Researcher: The target is a DUF6950 domain-containing protein from Alphaproteobacteria: MSDIGELLQDHIDAVSSKDAQWGVDDCSPWADEWQAMFTGERVIPEPDWHSWEEAEAKISAAGSLCALWEEALIGELLWETGAPEFGDVGIINTRIAGQVSGIFLDHGRFVWRVRRGVSMLMPREIVKVWTFQK

The starting binder is a nanobody: DVQLVESGGGLVQAGGSLGLSCAASGTIYRIMVVGWYRQAPGKQREMVATSNILGDIRYADSAKGRFTISRDNAKNTVYLQMNSLKPEDTAVYYCNYNILNKGNRLPKYWGQGTQVTVSS

A model of the two together, with the target as the first chain:
Amino acid sequence: MSDIGELLQDHIDAVSSKDAQWGVDDCSPWADEWQAMFTGERVIPEPDWHSWEEAEAKISAAGSLCALWEEALIGELLWETGAPEFGDVGIINTRIAGQVSGIFLDHGRFVWRVRRGVSMLMPREIVKVWTFQK
Amino acid sequence: DVQLVESGGGLVQAGGSLGLSCAASGTIYRIMVVGWYRQAPGKQREMVATSNILGDIRYADSAKGRFTISRDNAKNTVYLQMNSLKPEDTAVYYCNYNILNKGNRLPKYWGQGTQVTVSS
Repeated sequence: MSDIGELLQDHIDAVSSKDAQWGVDDCSPWADEWQAMFTGERVIPEPDWHSWEEAEAKISAAGSLCALWEEALIGELLWETGAPEFGDVGIINTRIAGQVSGIFLDHGRFVWRVRRGVSMLMPREIVKVWTFQK
Repeated sequence: DVQLVESGGGLVQAGGSLGLSCAASGTIYRIMVVGWYRQAPGKQREMVATSNILGDIRYADSAKGRFTISRDNAKNTVYLQMNSLKPEDTAVYYCNYNILNKGNRLPKYWGQGTQVTVSS
């Protein structure tokens, strides 16, 4: 049986050589699919944006990327926690891209879907952490 | 493709018990989450119990202490044991499988539903 580390590596590997498509596997749908592998429910079940402009309109309507997730998530399946654990999902704030959705790694690292593959970093500012793990 | 067959529903008096089962067949790569949902007339479908590949089990508050989800991975079958049944448990019960495919996508599969009726 694969552990969560092997499952996350597979999730990363599946996109490592691919360009991201808006509303399919950009940072939010990618992180959402990851948590859904353990909860059985998408926070964003039908992302309906196909460009940067459409994504920005959805974010602006919600107030922020974090707010977009909070409007849609089901607290019994995915709930806020104070400190990230490996495999948790969340929102960080980046200097260049603003808020992005992604997946927390061990030792405070964070991985998120970028145009090609993923980017890994130590976030300077964590906006929200959600977990599906007891 | 994947086919799900629920069984075990029926009519039972309040306080009684029923066991549901749901067998999956077809092309099954990796089962990530299995569960039971129910829908009473005029209401939205609600989660009853789920079990995932990590061994985490979740129950709706209305099911805790009365219902038990289990599974037999060799048979690709999930079960719901329902004890101390109440009239408000009357609903159509659906099994749900979330199965990772070889394209690393996670389609959902739903059973046809099985009626559970609890008389007072």

Numbering is sequential along each chain, with no antibody scheme. What is the site like?

Modeller: It combines helical residues, including Leu7, Glu33, Met37 and Phe38, with loop residues such as Gly40, Glu41 and Trp79. All three binder CDR loops reach it, as does framework Tyr37. Every structure and binding effect here is computed rather than measured.

Researcher: True or false: the L106P variant binds less tightly than the starting design, our first template.

Modeller: True, it is predicted to bind less tightly. In CDR3, Leu106 rests against target Ala36 and Met37, and its backbone hydrogen-bonds to Glu33. Proline keeps none of this, plausibly because it is shorter and has no backbone NH to donate.

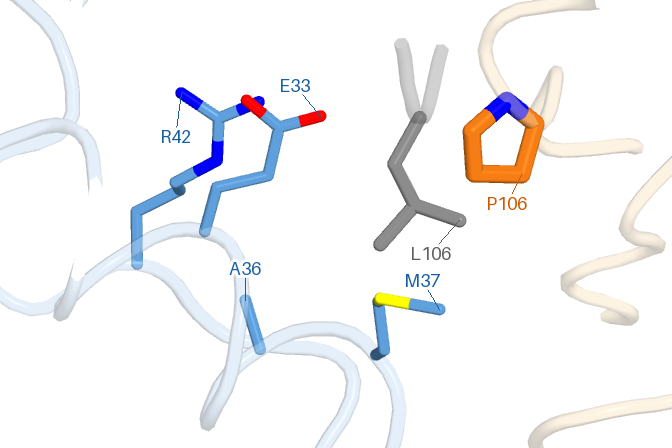
L106P near target Glu33, Ala36 and Met37, with the old side chain gray, the new one orange and target residues blue. The close-ups each come from a single predicted structure, whose polar contacts are dashed; the text counts only contacts that most of the models share.

Researcher: Do M32Y and N104G together leave binding unchanged?

Modeller: No, predicted binding goes down. CDR1's Met32 touches target Leu7, Met37 and Phe38, whereas the stiffer tyrosine misses Phe38. In CDR3, glycine gives up Asn104's hydrogen bond to target His11 and its contact with Ala14. This pair alone cannot show which loss matters.

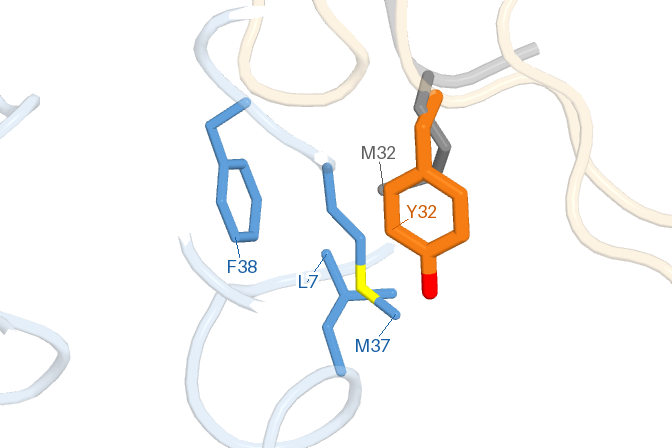
M32Y beside target Leu7, Met37 and Phe38.

Researcher: Does R30K strengthen or weaken the complex?

Modeller: Neither, in the predictions, so the template stays. CDR1's Arg30 lies against target Leu7 and forms a salt bridge with Asp10. Lysine only grazes Leu7, which suggests the bridge contributes little.

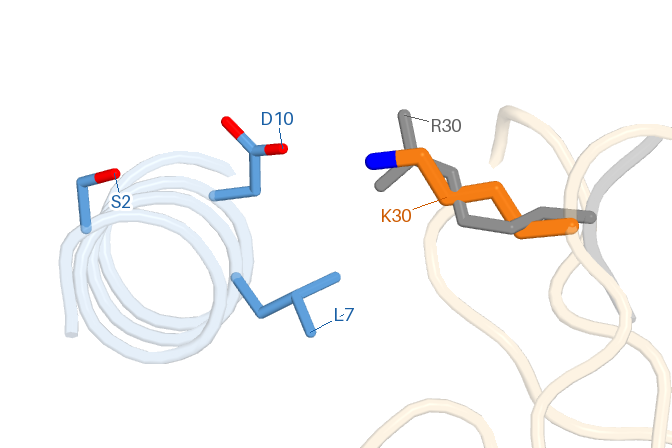
R30K near target Ser2, Leu7 and Asp10.

Researcher: True or false: N52F loosens binding relative to the template.

Modeller: True, modelled binding is far weaker. CDR2's Asn52 contacts target Phe38 and hydrogen-bonds to its backbone. Phenylalanine cannot make that bond and meets target Thr39 and Leu77 instead. Binder Tyr37 also loses its bond to target Glu41, so the ring may shift the wider interface.

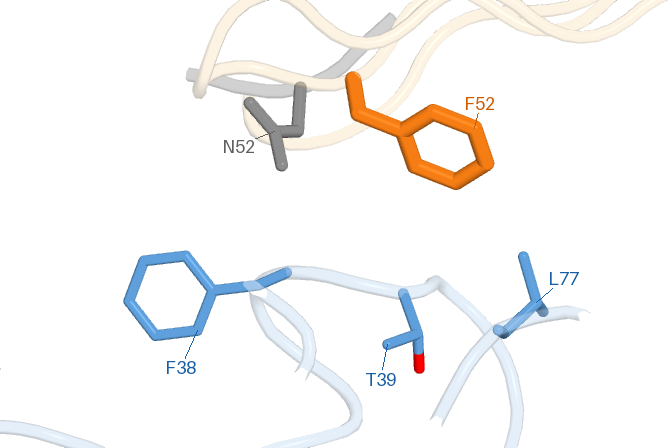
N52F with target Phe38, Thr39 and Leu77.

Researcher: Does V33T leave binding unchanged?

Modeller: No, predicted binding goes up, and this becomes the template. CDR1's Val33 sits against target Phe38, Thr39 and Gly40. Threonine still touches Phe38 and Gly40 and adds hydrogen bonds to the target backbone at Met37 and Phe38. Its hydroxyl probably satisfies exposed carbonyls near the helix end without adding bulk.

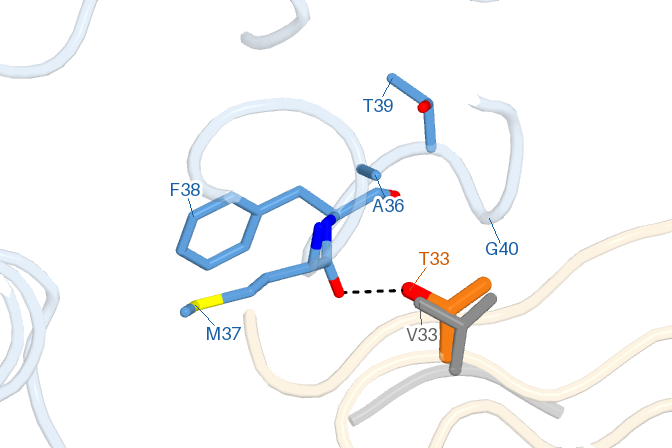
V33T beside the target stretch from Ala36 to Gly40.

Researcher: Do N104F and R105K together strengthen or weaken the complex?

Modeller: They are predicted to weaken it greatly. Phenylalanine keeps contact with target Ala14 but loses the His11 hydrogen bond. CDR3's Arg105 forms a salt bridge with target Glu33, which lysine hardly reaches despite having the same charge. Binder Thr33 also loses hold of target Phe38. Either change could be responsible.

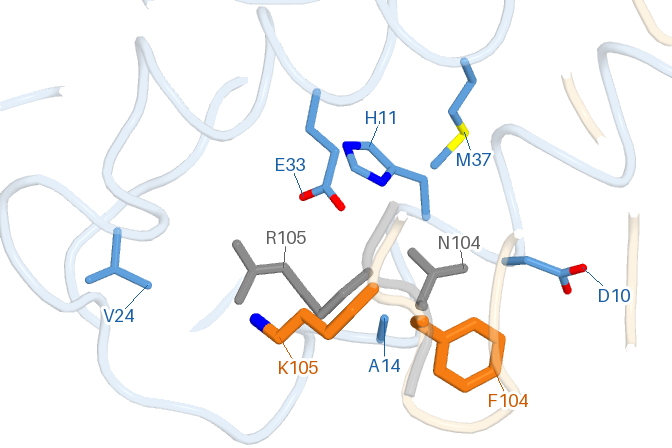
N104F and R105K near target His11, Ala14 and Glu33.

Researcher: True or false: the G55L variant binds less tightly than the template.

Modeller: True, as computed. Neither residue at this CDR2 position makes a lasting target contact, but neighbouring Leu54 loses target Ile4, and binder Thr33 fits less closely against target Phe38. Glycine may permit a loop shape that leucine resists.

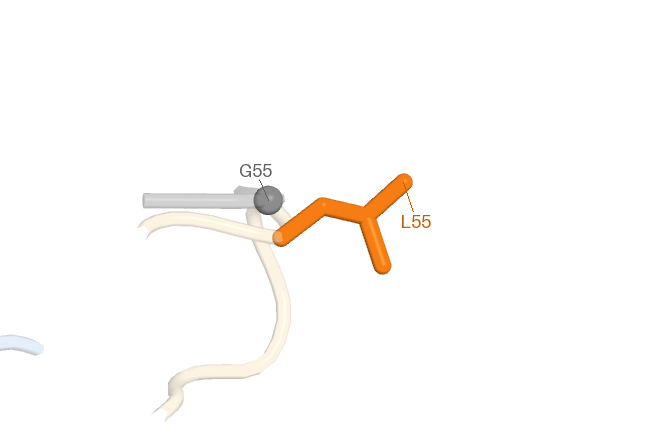
G55L, with no target residue close enough to be drawn.

Researcher: Do N104P and R105Y leave binding unchanged?

Modeller: No, modelled binding falls sharply. Proline loses target His11 and Ala14, while tyrosine replaces the salt bridge to target Glu33 with a hydrogen bond from its own backbone. Lost charge, a constrained loop or both could explain it.

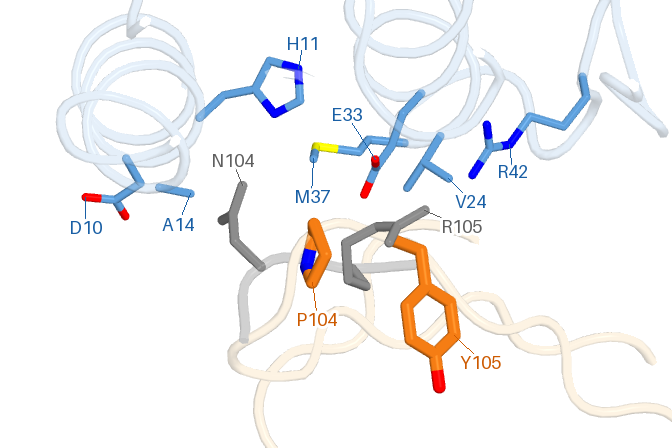
N104P and R105Y near target His11, Ala14 and Glu33.

Researcher: Does L106K strengthen or weaken the complex?

Modeller: It weakens the predicted complex. Lysine gains a salt bridge to target Glu33, but loses leucine's contact with target Ala36 and the bonds its backbone makes to target Glu33 and Arg42. The new charge pair apparently cannot replace leucine's fit.

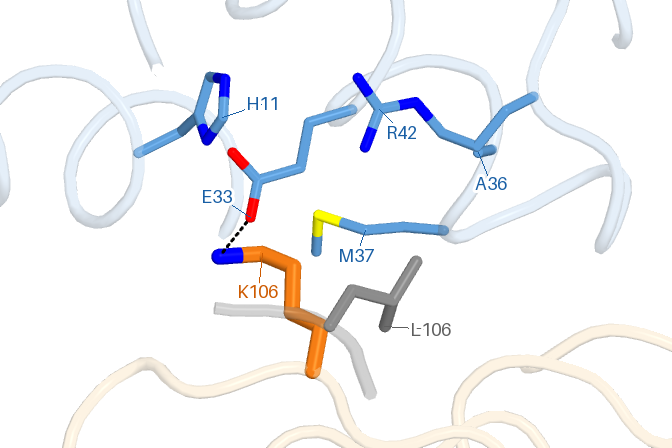
L106K among target Glu33, Ala36, Met37 and Arg42.

Researcher: True or false: the N52W variant binds less tightly.

Modeller: True, it is predicted to do far worse. No reliable binding arrangement emerges, so its contacts are unknown. Like phenylalanine, tryptophan is probably too large for the spot where asparagine bonds to the backbone of target Phe38.

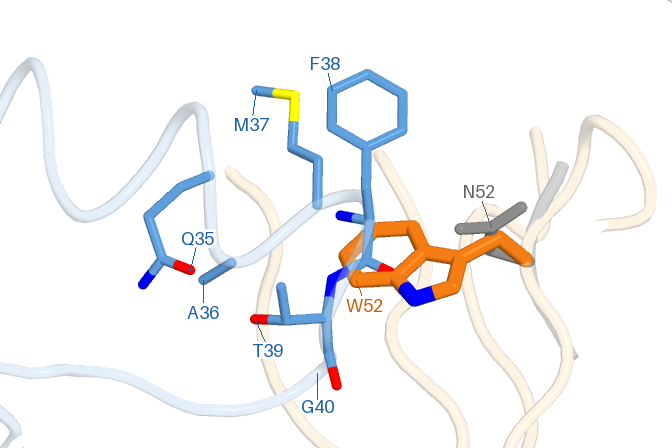
N52W laid onto the template's pose, beside target residues Gln35 to Gly40.

Researcher: Does N104G alone leave binding unchanged?

Modeller: Yes, predicted binding is roughly equal, and the template keeps Asn104. Glycine only brushes target Ala14 and Glu33, so the His11 bond looks dispensable. That casts suspicion on M32Y and the Arg105 changes in the earlier pairs, although none is isolated, and phenylalanine or proline at 104 could carry its own cost.

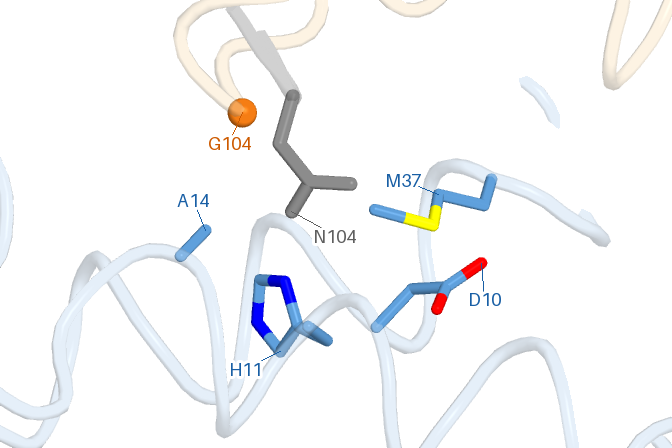
N104G near target Asp10, His11, Ala14 and Met37.

Researcher: Do R30Q and N101D strengthen or weaken the complex?

Modeller: They strengthen it in the predictions, and both join the template. Gln30 gives up the salt bridge to target Asp10 and just skims Ser2 and Leu7. CDR3 position 101 has no persistent contact before or after. Elsewhere, CDR2's Arg58 gains bonds to the target backbone at Glu76 and Leu77 and no longer sits near the like-charged target Lys134. That may help, but neither change can take the credit alone.

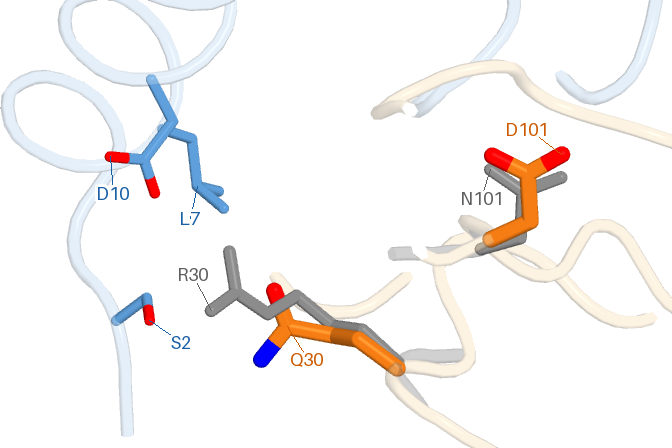
R30Q and N101D, with target Ser2, Leu7 and Asp10.

Researcher: True or false: I99L loosens binding.

Modeller: True, computed binding is much weaker. Neither side chain at this CDR3 position steadily touches the target, yet nearby contacts rearrange: binder Asn98 gains bonds to the target backbone, while Leu106 loses target Ala36 and Thr33 loses target Gly40. Isoleucine's branching near the backbone may support the loop's shape.

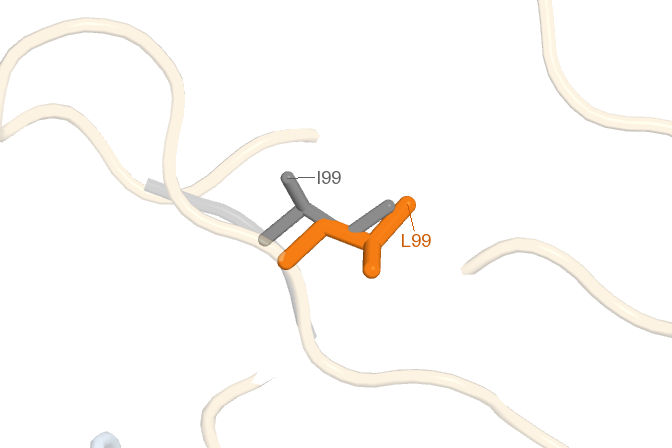
I99L, with no target residue near enough to show.

Researcher: Does I28T leave binding unchanged?

Modeller: No, predicted binding drops steeply. This CDR1 position has no stable target contact with either residue, though binder Thr33 loses its bond to target Phe38. Isoleucine may brace the loop from within, but the contacts do not explain so large an effect.

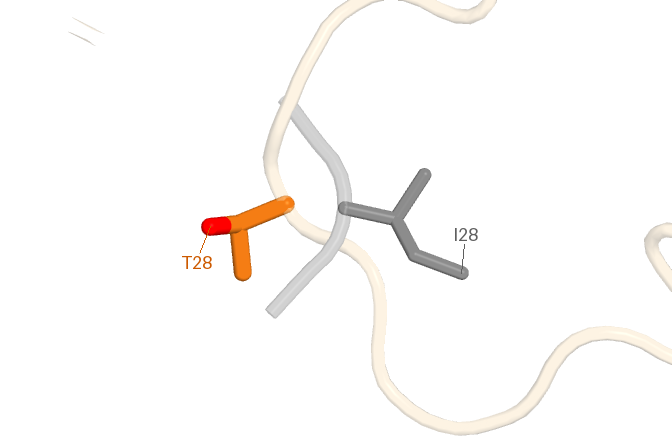
I28T, with no target residue within drawing range.

Researcher: Does P107V strengthen or weaken the complex?

Modeller: It strengthens the modelled complex and is carried forward. Neither residue at this CDR3 position holds on to the target, and the only difference is that binder Arg58 loses target Thr39. Removing proline might relax the backbone, but the contacts leave the gain unexplained.

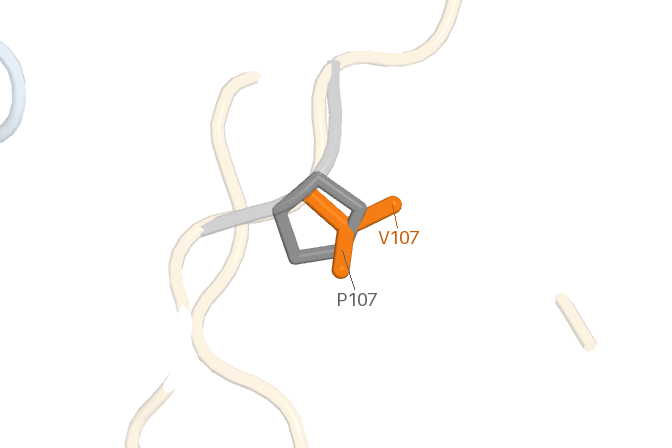
P107V, with no target residue close enough to appear.

Researcher: True or false: the variant with R58Y and N98K binds less tightly than the template.

Modeller: True, according to the predictions. Tyrosine keeps Arg58's bond to the target backbone at Phe132 and touches Leu77 and Lys134, but loses the Leu77 backbone bond and the Trp79 contact. Lys98 touches target Gly40, as asparagine does, and gains a bond to its backbone, while binder Lys108 loses its own bond there. Binder Thr33 also loses its bond to target Phe38. The two changes cannot be separated.

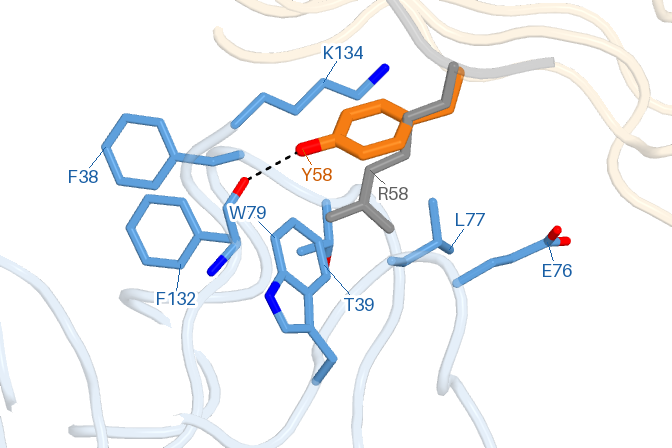
R58Y near target Leu77, Trp79, Phe132 and Lys134.

Researcher: Which design is best overall?

Modeller: The one carrying R30Q, V33T, N101D and P107V. It has a confidently modelled interface and is predicted to bind far better than the start: DVQLVESGGGLVQAGGSLGLSCAASGTIYQIMTVGWYRQAPGKQREMVATSNILGDIRYADSAKGRFTISRDNAKNTVYLQMNSLKPEDTAVYYCNYNILDKGNRLVKYWGQGTQVTVSS

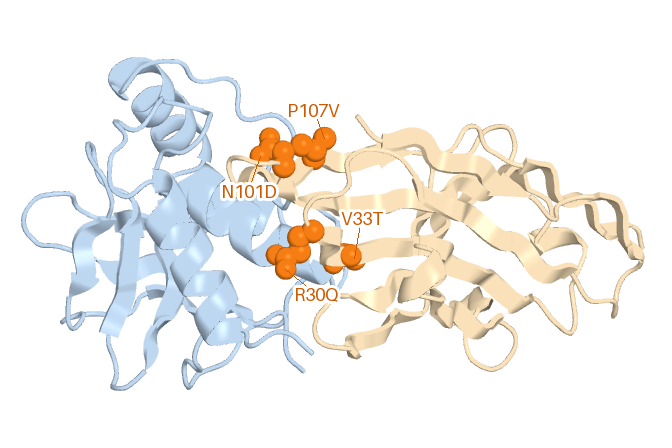
The final complex, with the target pale blue, the binder pale orange and side chains that differ from the start as orange spheres.

Researcher: What does this target want from a binder?

Modeller: The predictions favor small polar side chains, Thr33 and Asn52, bonding to the target backbone around Met37 and Phe38. Around them, hydrophobic binder residues Met32, Ile53, Leu54 and Leu106 cover the target helices. Binder Arg105 pairs with target Glu33, Arg58 reaches the target loops at Leu77 and Phe132, and Tyr37 and Lys108 bond to target Glu41 and Gly40 respectively. The polar bonds to target Asp10 and His11 appear optional.

Away from direct contact, the predictions favor keeping binder Ile28, Gly55 and Ile99, with valine at 107 and the Gln30 and Asp101 pair. They argue against aromatic rings at 52, proline or lysine at 106 and, less certainly because those changes come in pairs, replacing Met32, Arg58 or Arg105.